Changing a nanobody against L-threonylcarbamoyladenylate synthase

The target, bacterial L-threonylcarbamoyladenylate synthase: MSAGQVWECADGANRETAVGGAVAAMRRGGLVILPTENSYVVATDAFSLRGTALLRRAKMVPESTPLGLLVASPVVVSGVAARVPRVAKKLMEAFWPGLLTVLLRPQSTLAWDHPKRAPLAVRMPLHPFTLAVCARLGPIAASTATIAGGDAPRTIEEALEALGDDVSGACDVGALGERSWSAQEDPELSSTIVDARFTEVSIAREGAVAAERVQEVLRRLEQGTGDTVATVEQAPSDPVAQAPPSPASDQE

The starting nanobody, numbered sequentially along its chain: QVQLQESGGGLVQAGGSLRLSCAASGHTSSIKIMGWFRQAPGKEREFVGAIFAKFNYASYADSVKDRFTISRDNAKNTVYLEMNNLKPEDTAVYYCAAQLRLRPGRPDPEPYNYWGQGTQVTVSS

This is the structural model for those sequences.
Amino acid sequence: MSAGQVWECADGANRETAVGGAVAAMRRGGLVILPTENSYVVATDAFSLRGTALLRRAKMVPESTPLGLLVASPVVVSGVAARVPRVAKKLMEAFWPGLLTVLLRPQSTLAWDHPKRAPLAVRMPLHPFTLAVCARLGPIAASTATIAGGDAPRTIEEALEALGDDVSGACDVGALGERSWSAQEDPELSSTIVDARFTEVSIAREGAVAAERVQEVLRRLEQGTGDTVATVEQAPSDPVAQAPPSPASDQE
Amino acid sequence: QVQLQESGGGLVQAGGSLRLSCAASGHTSSIKIMGWFRQAPGKEREFVGAIFAKFNYASYADSVKDRFTISRDNAKNTVYLEMNNLKPEDTAVYYCAAQLRLRPGRPDPEPYNYWGQGTQVTVSS
Repeated sequence: MSAGQVWECADGANRETAVGGAVAAMRRGGLVILPTENSYVVATDAFSLRGTALLRRAKMVPESTPLGLLVASPVVVSGVAARVPRVAKKLMEAFWPGLLTVLLRPQSTLAWDHPKRAPLAVRMPLHPFTLAVCARLGPIAASTATIAGGDAPRTIEEALEALGDDVSGACDVGALGERSWSAQEDPELSSTIVDARFTEVSIAREGAVAAERVQEVLRRLEQGTGDTVATVEQAPSDPVAQAPPSPASDQE
Repeated sequence: QVQLQESGGGLVQAGGSLRLSCAASGHTSSIKIMGWFRQAPGKEREFVGAIFAKFNYASYADSVKDRFTISRDNAKNTVYLEMNNLKPEDTAVYYCAAQLRLRPGRPDPEPYNYWGQGTQVTVSS
């Protein structure tokens, strides 16, 4: 059993050292537990084949499972997505950094293991620690720091109990999800997911950003161009539902 | 297949210090978490603190934070509970417990699988 490291970063005193340690671990193809607005995620370099394979194994998900990305800024998205529609740019402007995830088509020419036919889920996190990691490393593949279907960890102890044996390090910022980072986002909810892969934009999951706020942004865009208004998609009913390889259930 | 033995308990004056030991034997490489619990007469067993073996990282109950320290000696498979500034309210039987590595994807029906027999700590005023 290789030793792991926990960086204590709640008061910000050693933030730069902790960011450097997390980045170094992920550059070596390791997994690191990182804070987001409402929960801890397990993350690795999006372009590390070793790291993304380890992440899928830790999550107990198939090797073909698409992994969500965290990015440092909207401009990075054009490097990982085949196209960034104007509607997606407007949503990023309105809600990023924050708890809005956009589904896009993946770039076809990248040397990574993201499935070519699966959606690419992308979000710019608000948490300053994880933003700093993304800024130094580039895009990171991330998922809730528990097995698929488990409760999202709110403390480092919960994350370590779930995935501690699988990670090289963990960044402890204390309890998460007790304070709103934005007056307009519920910190107890997962990100809202908007599917922007198609001409018609739809809301695949209503979460921390209310569907009405998303629709207002789309209406303002439509008033300028005449584009269609997004529809809110409901979760499939159990009798006909298939378990799609969707990042929505594991995106945080 | 893990056995735990506490030692180091005794009588101590309020404000004093005491160090408990928990020696582990058997399949000790399977231990994920080593925990300390205590039970005062007529009360339920309560969590004191725990150490994650891989990370040498300890967490504590609020009531003992800043007074108690958990440390580990890997060579001896021993975990220590250093108790400082002891209060009469700390009087209890102290238990060492271990959580072994769980298989991923399984429910966790019992977080601590192995327990020691306990050691008495009595803090007099």

All structures here, and all verdicts on whether a change helps, harms or preserves binding, are computed rather than measured.

What happens with K to T at position 54, in the binder's CDR2 loop? Result: the change is computed to be strongly unfavorable. K54 lies against target M1 through G4, makes a backbone hydrogen bond with G4, and hydrogen-bonds to the backbone of G164, D165 and V167. The mutant has no reliable docking position, probably because threonine lacks lysine's reach and charged tip.

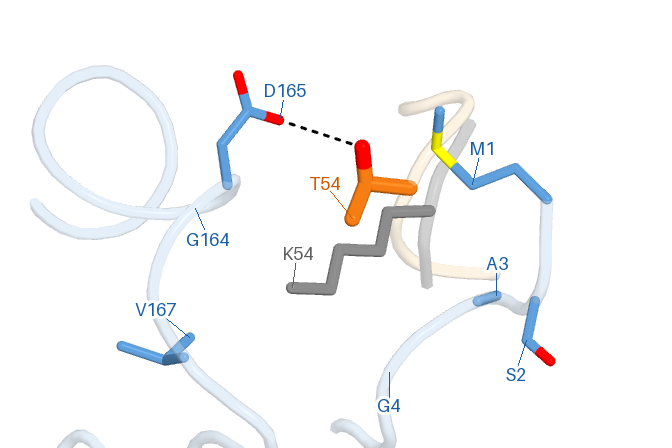
K to T at position 54, near target M1 to G4, G164, D165 and V167, with the old side chain gray, the new one orange and the target blue. Throughout, dashed lines are the polar contacts of just the one model drawn; the description keeps to bonds found in a majority of the models.

How does a mutant fare with I to L at position 33, in CDR1, and P to K at position 111, in CDR3? Result: it is superior by the score and becomes the parent sequence. I33 only grazes target E161, and L33 makes no lasting contact. K111, unlike the proline, forms a salt bridge with E161, while binder K32 moves from E161 to a salt bridge with D165. Better charge pairing may help, but neither change can be credited separately.

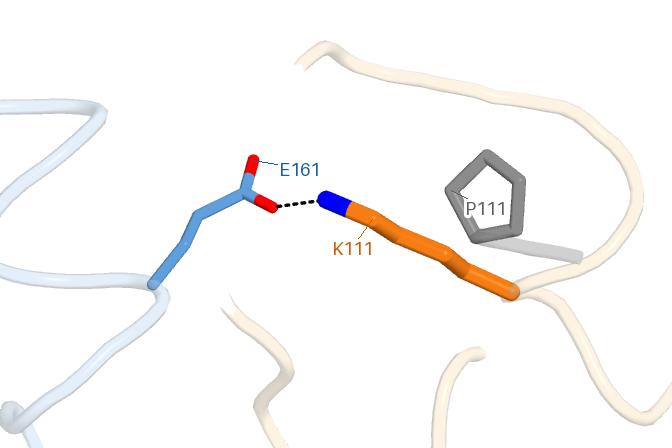
P to K at position 111, with target E161.

What about F to Q at position 55, in CDR2? Result: this mutant is far inferior by the score. F55 rests against target G4, Q5, V6, L160, G164 and V167, and with glutamine the complex cannot be modelled with confidence. A polar amide is presumably a poor substitute for a ring on this largely nonpolar patch.

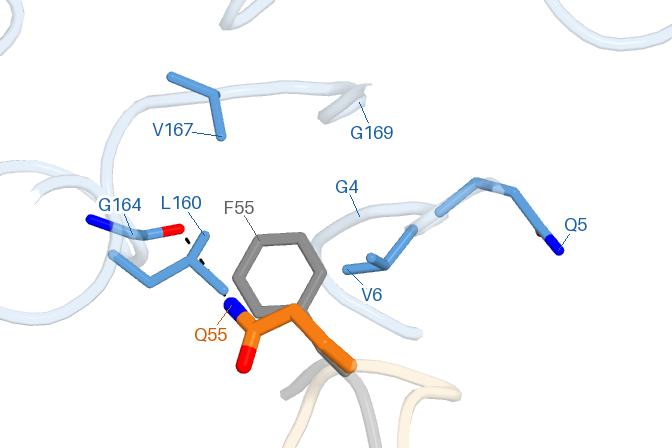
F to Q at position 55, with target G4, Q5, V6, L160, G164 and V167.

What does A to L at position 53 do? Result: the change is computed to be favorable and joins the parent sequence. Neither residue at this CDR2 position holds a contact with the target, so the contacts leave the gain unexplained.

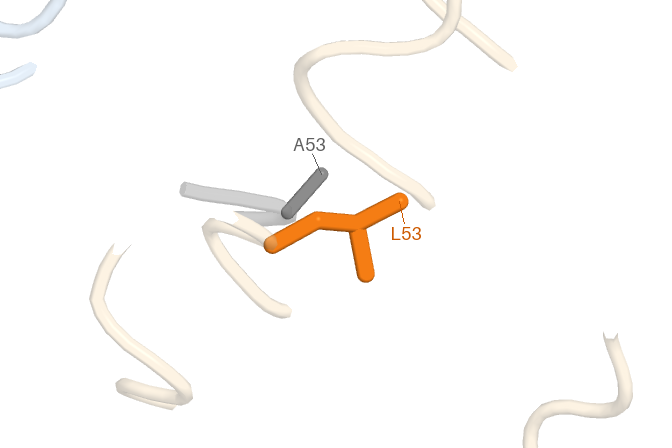
A to L at position 53, with no target residue near enough to show.

How does K to T at position 54 fare in this new parent sequence? Result: it is again strongly unfavorable in the computation. K54 here touches target A3 and G4 and keeps its hydrogen bonds, whereas threonine yields no dependable model of the complex. The changes adopted so far evidently cannot compensate.

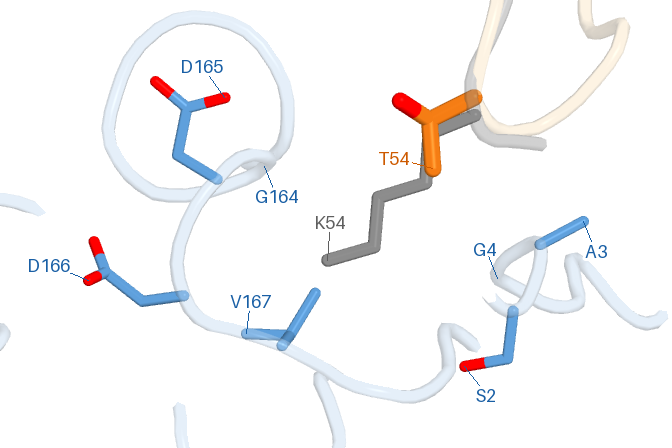
K to T at position 54, with target A3, G4, G164, D165 and V167.

What follows from L to I at position 102, in CDR3? Result: by the score, the mutant is much inferior. L102 touches target E161, G164 and D165, but isoleucine reaches only E161. Binder R103 also loses its backbone hydrogen bond with E161, and K111 its salt bridge. Branching closer to the backbone may disturb how the loop sits.

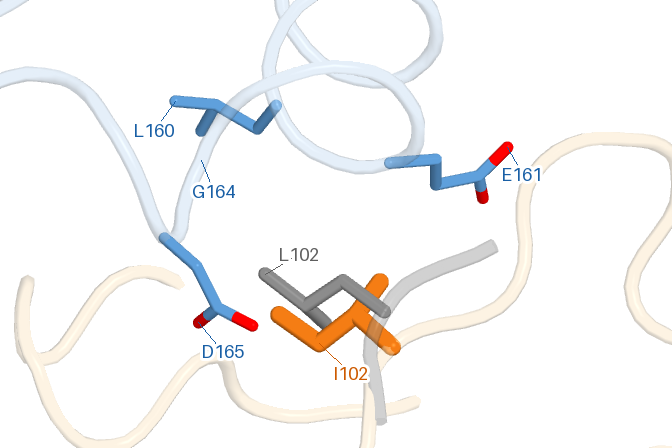
L to I at position 102, with target E161, G164 and D165.

And F to Y at position 52, in CDR2? Result: the change is computed to be very unfavorable. Both rings lie against target L160 and E161, and tyrosine adds a hydrogen bond to E161. The backbone of binder G105 also bonds to E161, but R103 and K111 lose their links to it. The added hydroxyl may compete with CDR3 for this glutamate.

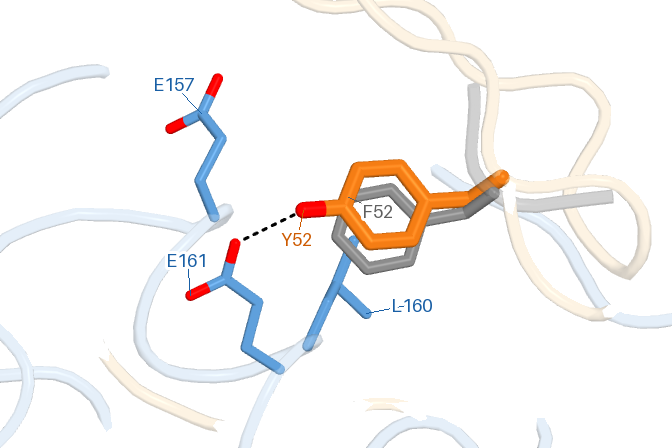
F to Y at position 52, with target E157, L160 and E161.

What comes of pairing Y to R at position 57, in CDR2, with R to Y at position 103, in CDR3? Result: the pair is far inferior by the score. Y57 covers target V6, I156, E157 and L160 and hydrogen-bonds to E157 and D172. Arginine forms salt bridges with E8, E157 and D172, but of the nonpolar contacts keeps only V6. Y103 retains the backbone bond with E161, while binder K111 loses its salt bridge. The blame cannot be assigned to either change alone.

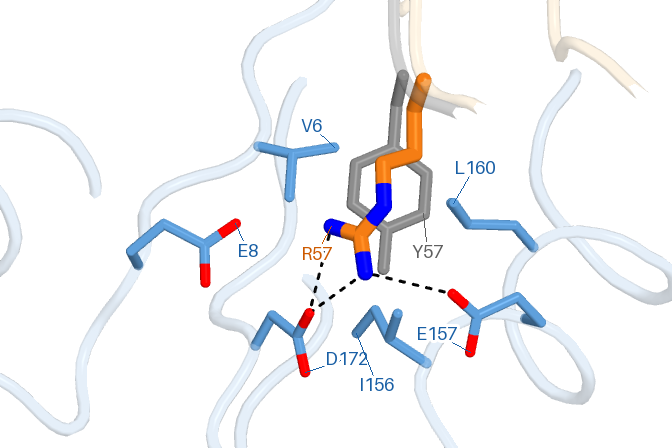
Y to R at position 57, with target V6, E8, I156, E157, L160 and D172.

What is the effect of L to G at position 102? Result: it is computed to be unfavorable. Glycine merely brushes target D165. Binder R101 gains contact with D165, but P104 leaves A162, and R103 and K111 lose their bonds to E161. Together with the isoleucine mutant, this suggests that leucine's particular shape helps seat CDR3.

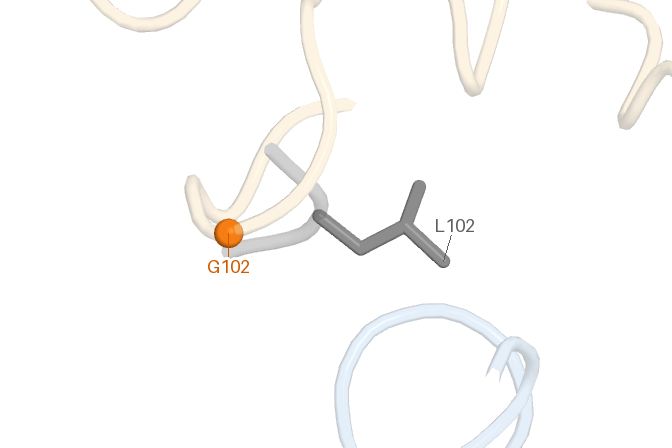
L to G at position 102, with the old binder overlaid on the new pose and no target residue near enough to show.

How about R to D at position 106, in CDR3? Result: the score rates this mutant inferior. R106 lightly touches target E161, aspartate makes no stable contact, and the bonds from binder R103 and K111 to E161 disappear. A negative charge is plausibly repelled by this acidic surface.

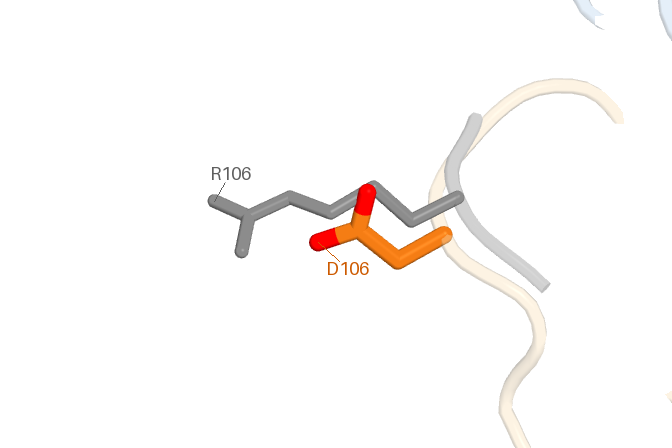
R to D at position 106, with no target residue near enough to show.

What does P to R at position 104 bring? Result: this CDR3 change is computed to be unfavorable. Proline rests on target A162, while arginine finds no lasting partner. Binder F52, K54 and K111 pick up contacts with E157, M1 and E161 respectively, but R103 loses its backbone bond with E161. Proline's stiffness may help shape the loop.

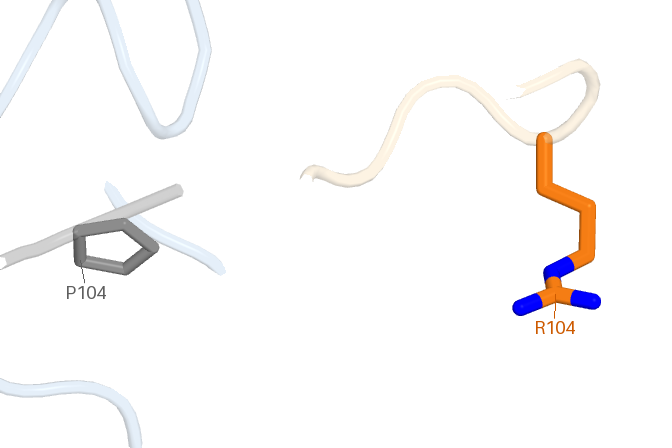
P to R at position 104, with the old binder overlaid on the new pose and no target residue near enough to show.

What happens with Y to L at position 57? Result: the mutant is markedly inferior by the score. Leucine only skims target V6, I156 and L160, and cannot make tyrosine's hydrogen bonds to E157 and D172. Nonpolar character alone appears insufficient here.

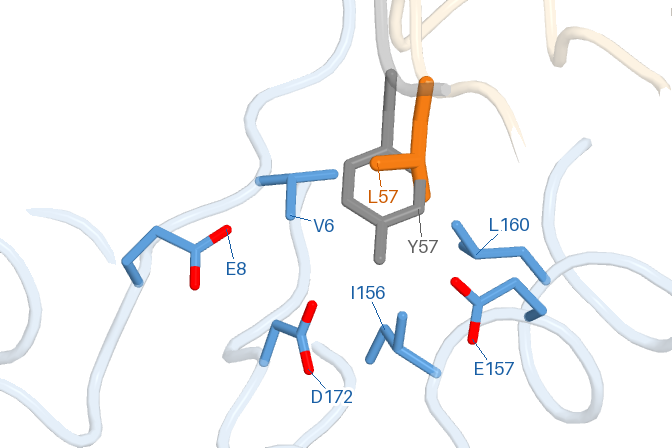
Y to L at position 57, with target V6, I156, E157, L160 and D172.

And K to L at position 54? Result: the computation finds it highly unfavorable, and no trustworthy bound arrangement emerges. Leucine has no side-chain donor to replace lysine's hydrogen bonds to the backbone of target G164, D165 and V167, which likely explains the loss.

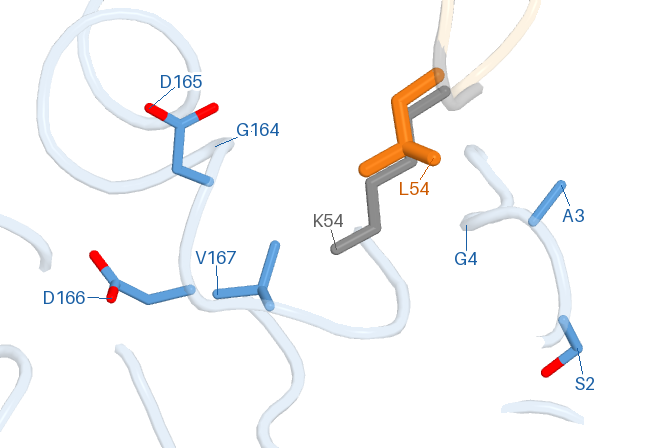
K to L at position 54, with target A3, G4, G164, D165 and V167.

How does Y to R at position 57 fare alongside K to R at position 111? Result: the pair is computed to be about neutral, and the parent sequence stays. R57 again trades tyrosine's broad coverage for contact with target V6 and salt bridges with E8, E157 and D172. R111 does not keep the bridge to E161, but binder F52 and R106 gain contact with E157, and the G105 backbone bonds to E161. Arginine at 57 can therefore be tolerated, depending on what accompanies it.

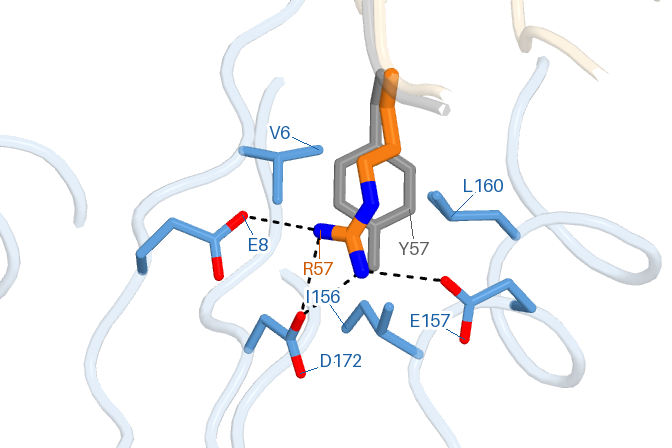
Y to R at position 57, with target V6, E8, I156, E157, L160 and D172.

What about K to N at position 54? Result: this mutant is far inferior by the score. Asparagine keeps the contact with target A3 and the backbone bond with G4, but loses the bonds to G164, D165 and V167. As threonine and leucine also suggest, the site seems to need both length and a charged hydrogen-bond donor.

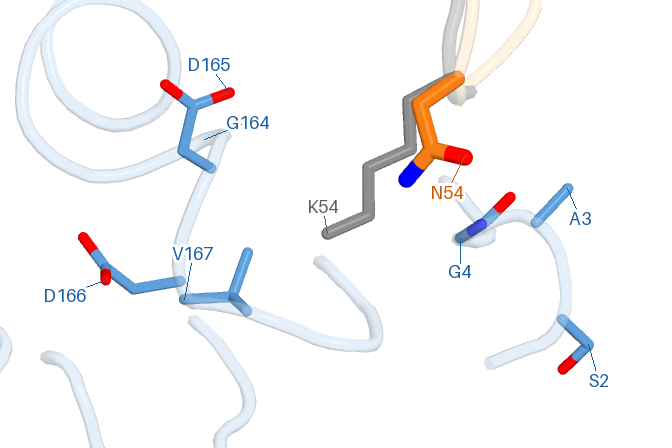
K to N at position 54, with target A3, G4, G164, D165 and V167.

What does P to K at position 107, in CDR3, do? Result: it is computed to be favorable and is carried forward. Neither residue holds a target contact. Elsewhere in the binder, F52 gains contact with target E157, S59 hydrogen-bonds to it, and the G105 backbone bonds to E161, while P104 leaves A162 and K111 loses its salt bridge. The benefit may be indirect, through a reshaped loop or added positive charge.

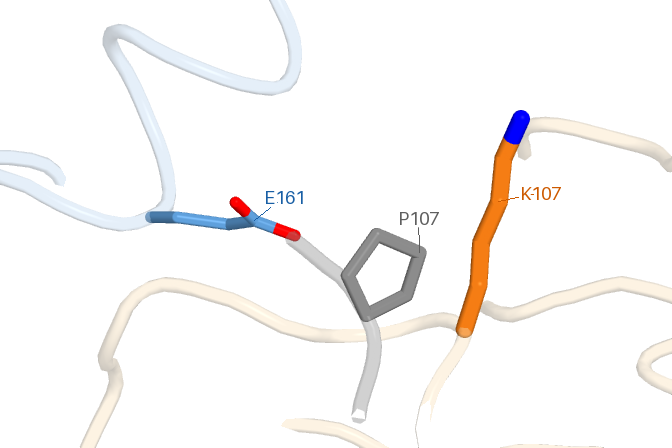
P to K at position 107, with target E161.

This mutant is the best overall, far superior to the start by the score, and its interface is predicted with confidence. It carries I to L at position 33, A to L at position 53, P to K at position 107 and P to K at position 111.

Its sequence: QVQLQESGGGLVQAGGSLRLSCAASGHTSSIKLMGWFRQAPGKEREFVGAIFLKFNYASYADSVKDRFTISRDNAKNTVYLEMNNLKPEDTAVYYCAAQLRLRPGRKDPEKYNYWGQGTQVTVSS

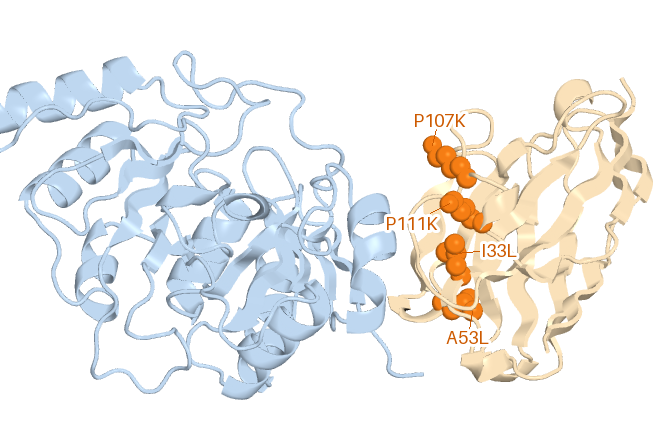
The final complex, with the target pale blue, the binder pale orange and the side chains that differ from the start as orange spheres.

What, then, does this target want? The predictions favor a CDR2 with lysine at 54 reaching the target backbone at G164, D165 and V167, and phenylalanines at 52 and 55 against the surface around L160. At 57 they favor a large side chain that can also bond to E157 and D172, with tyrosine the safer choice. Around this core, the preferred binder has leucine at 102, CDR3 backbone bonds to target E161, and positive residues facing the acids, as K32 faces D165 and R106 faces E161.

The predictions argue against shorter, uncharged residues at 54, a hydroxyl at 52, glutamine at 55, leucine at 57, isoleucine or glycine at 102, arginine at 104 and an acid at 106. They also favor attention to loop positions such as 53 and 107, where a change can help without touching the target.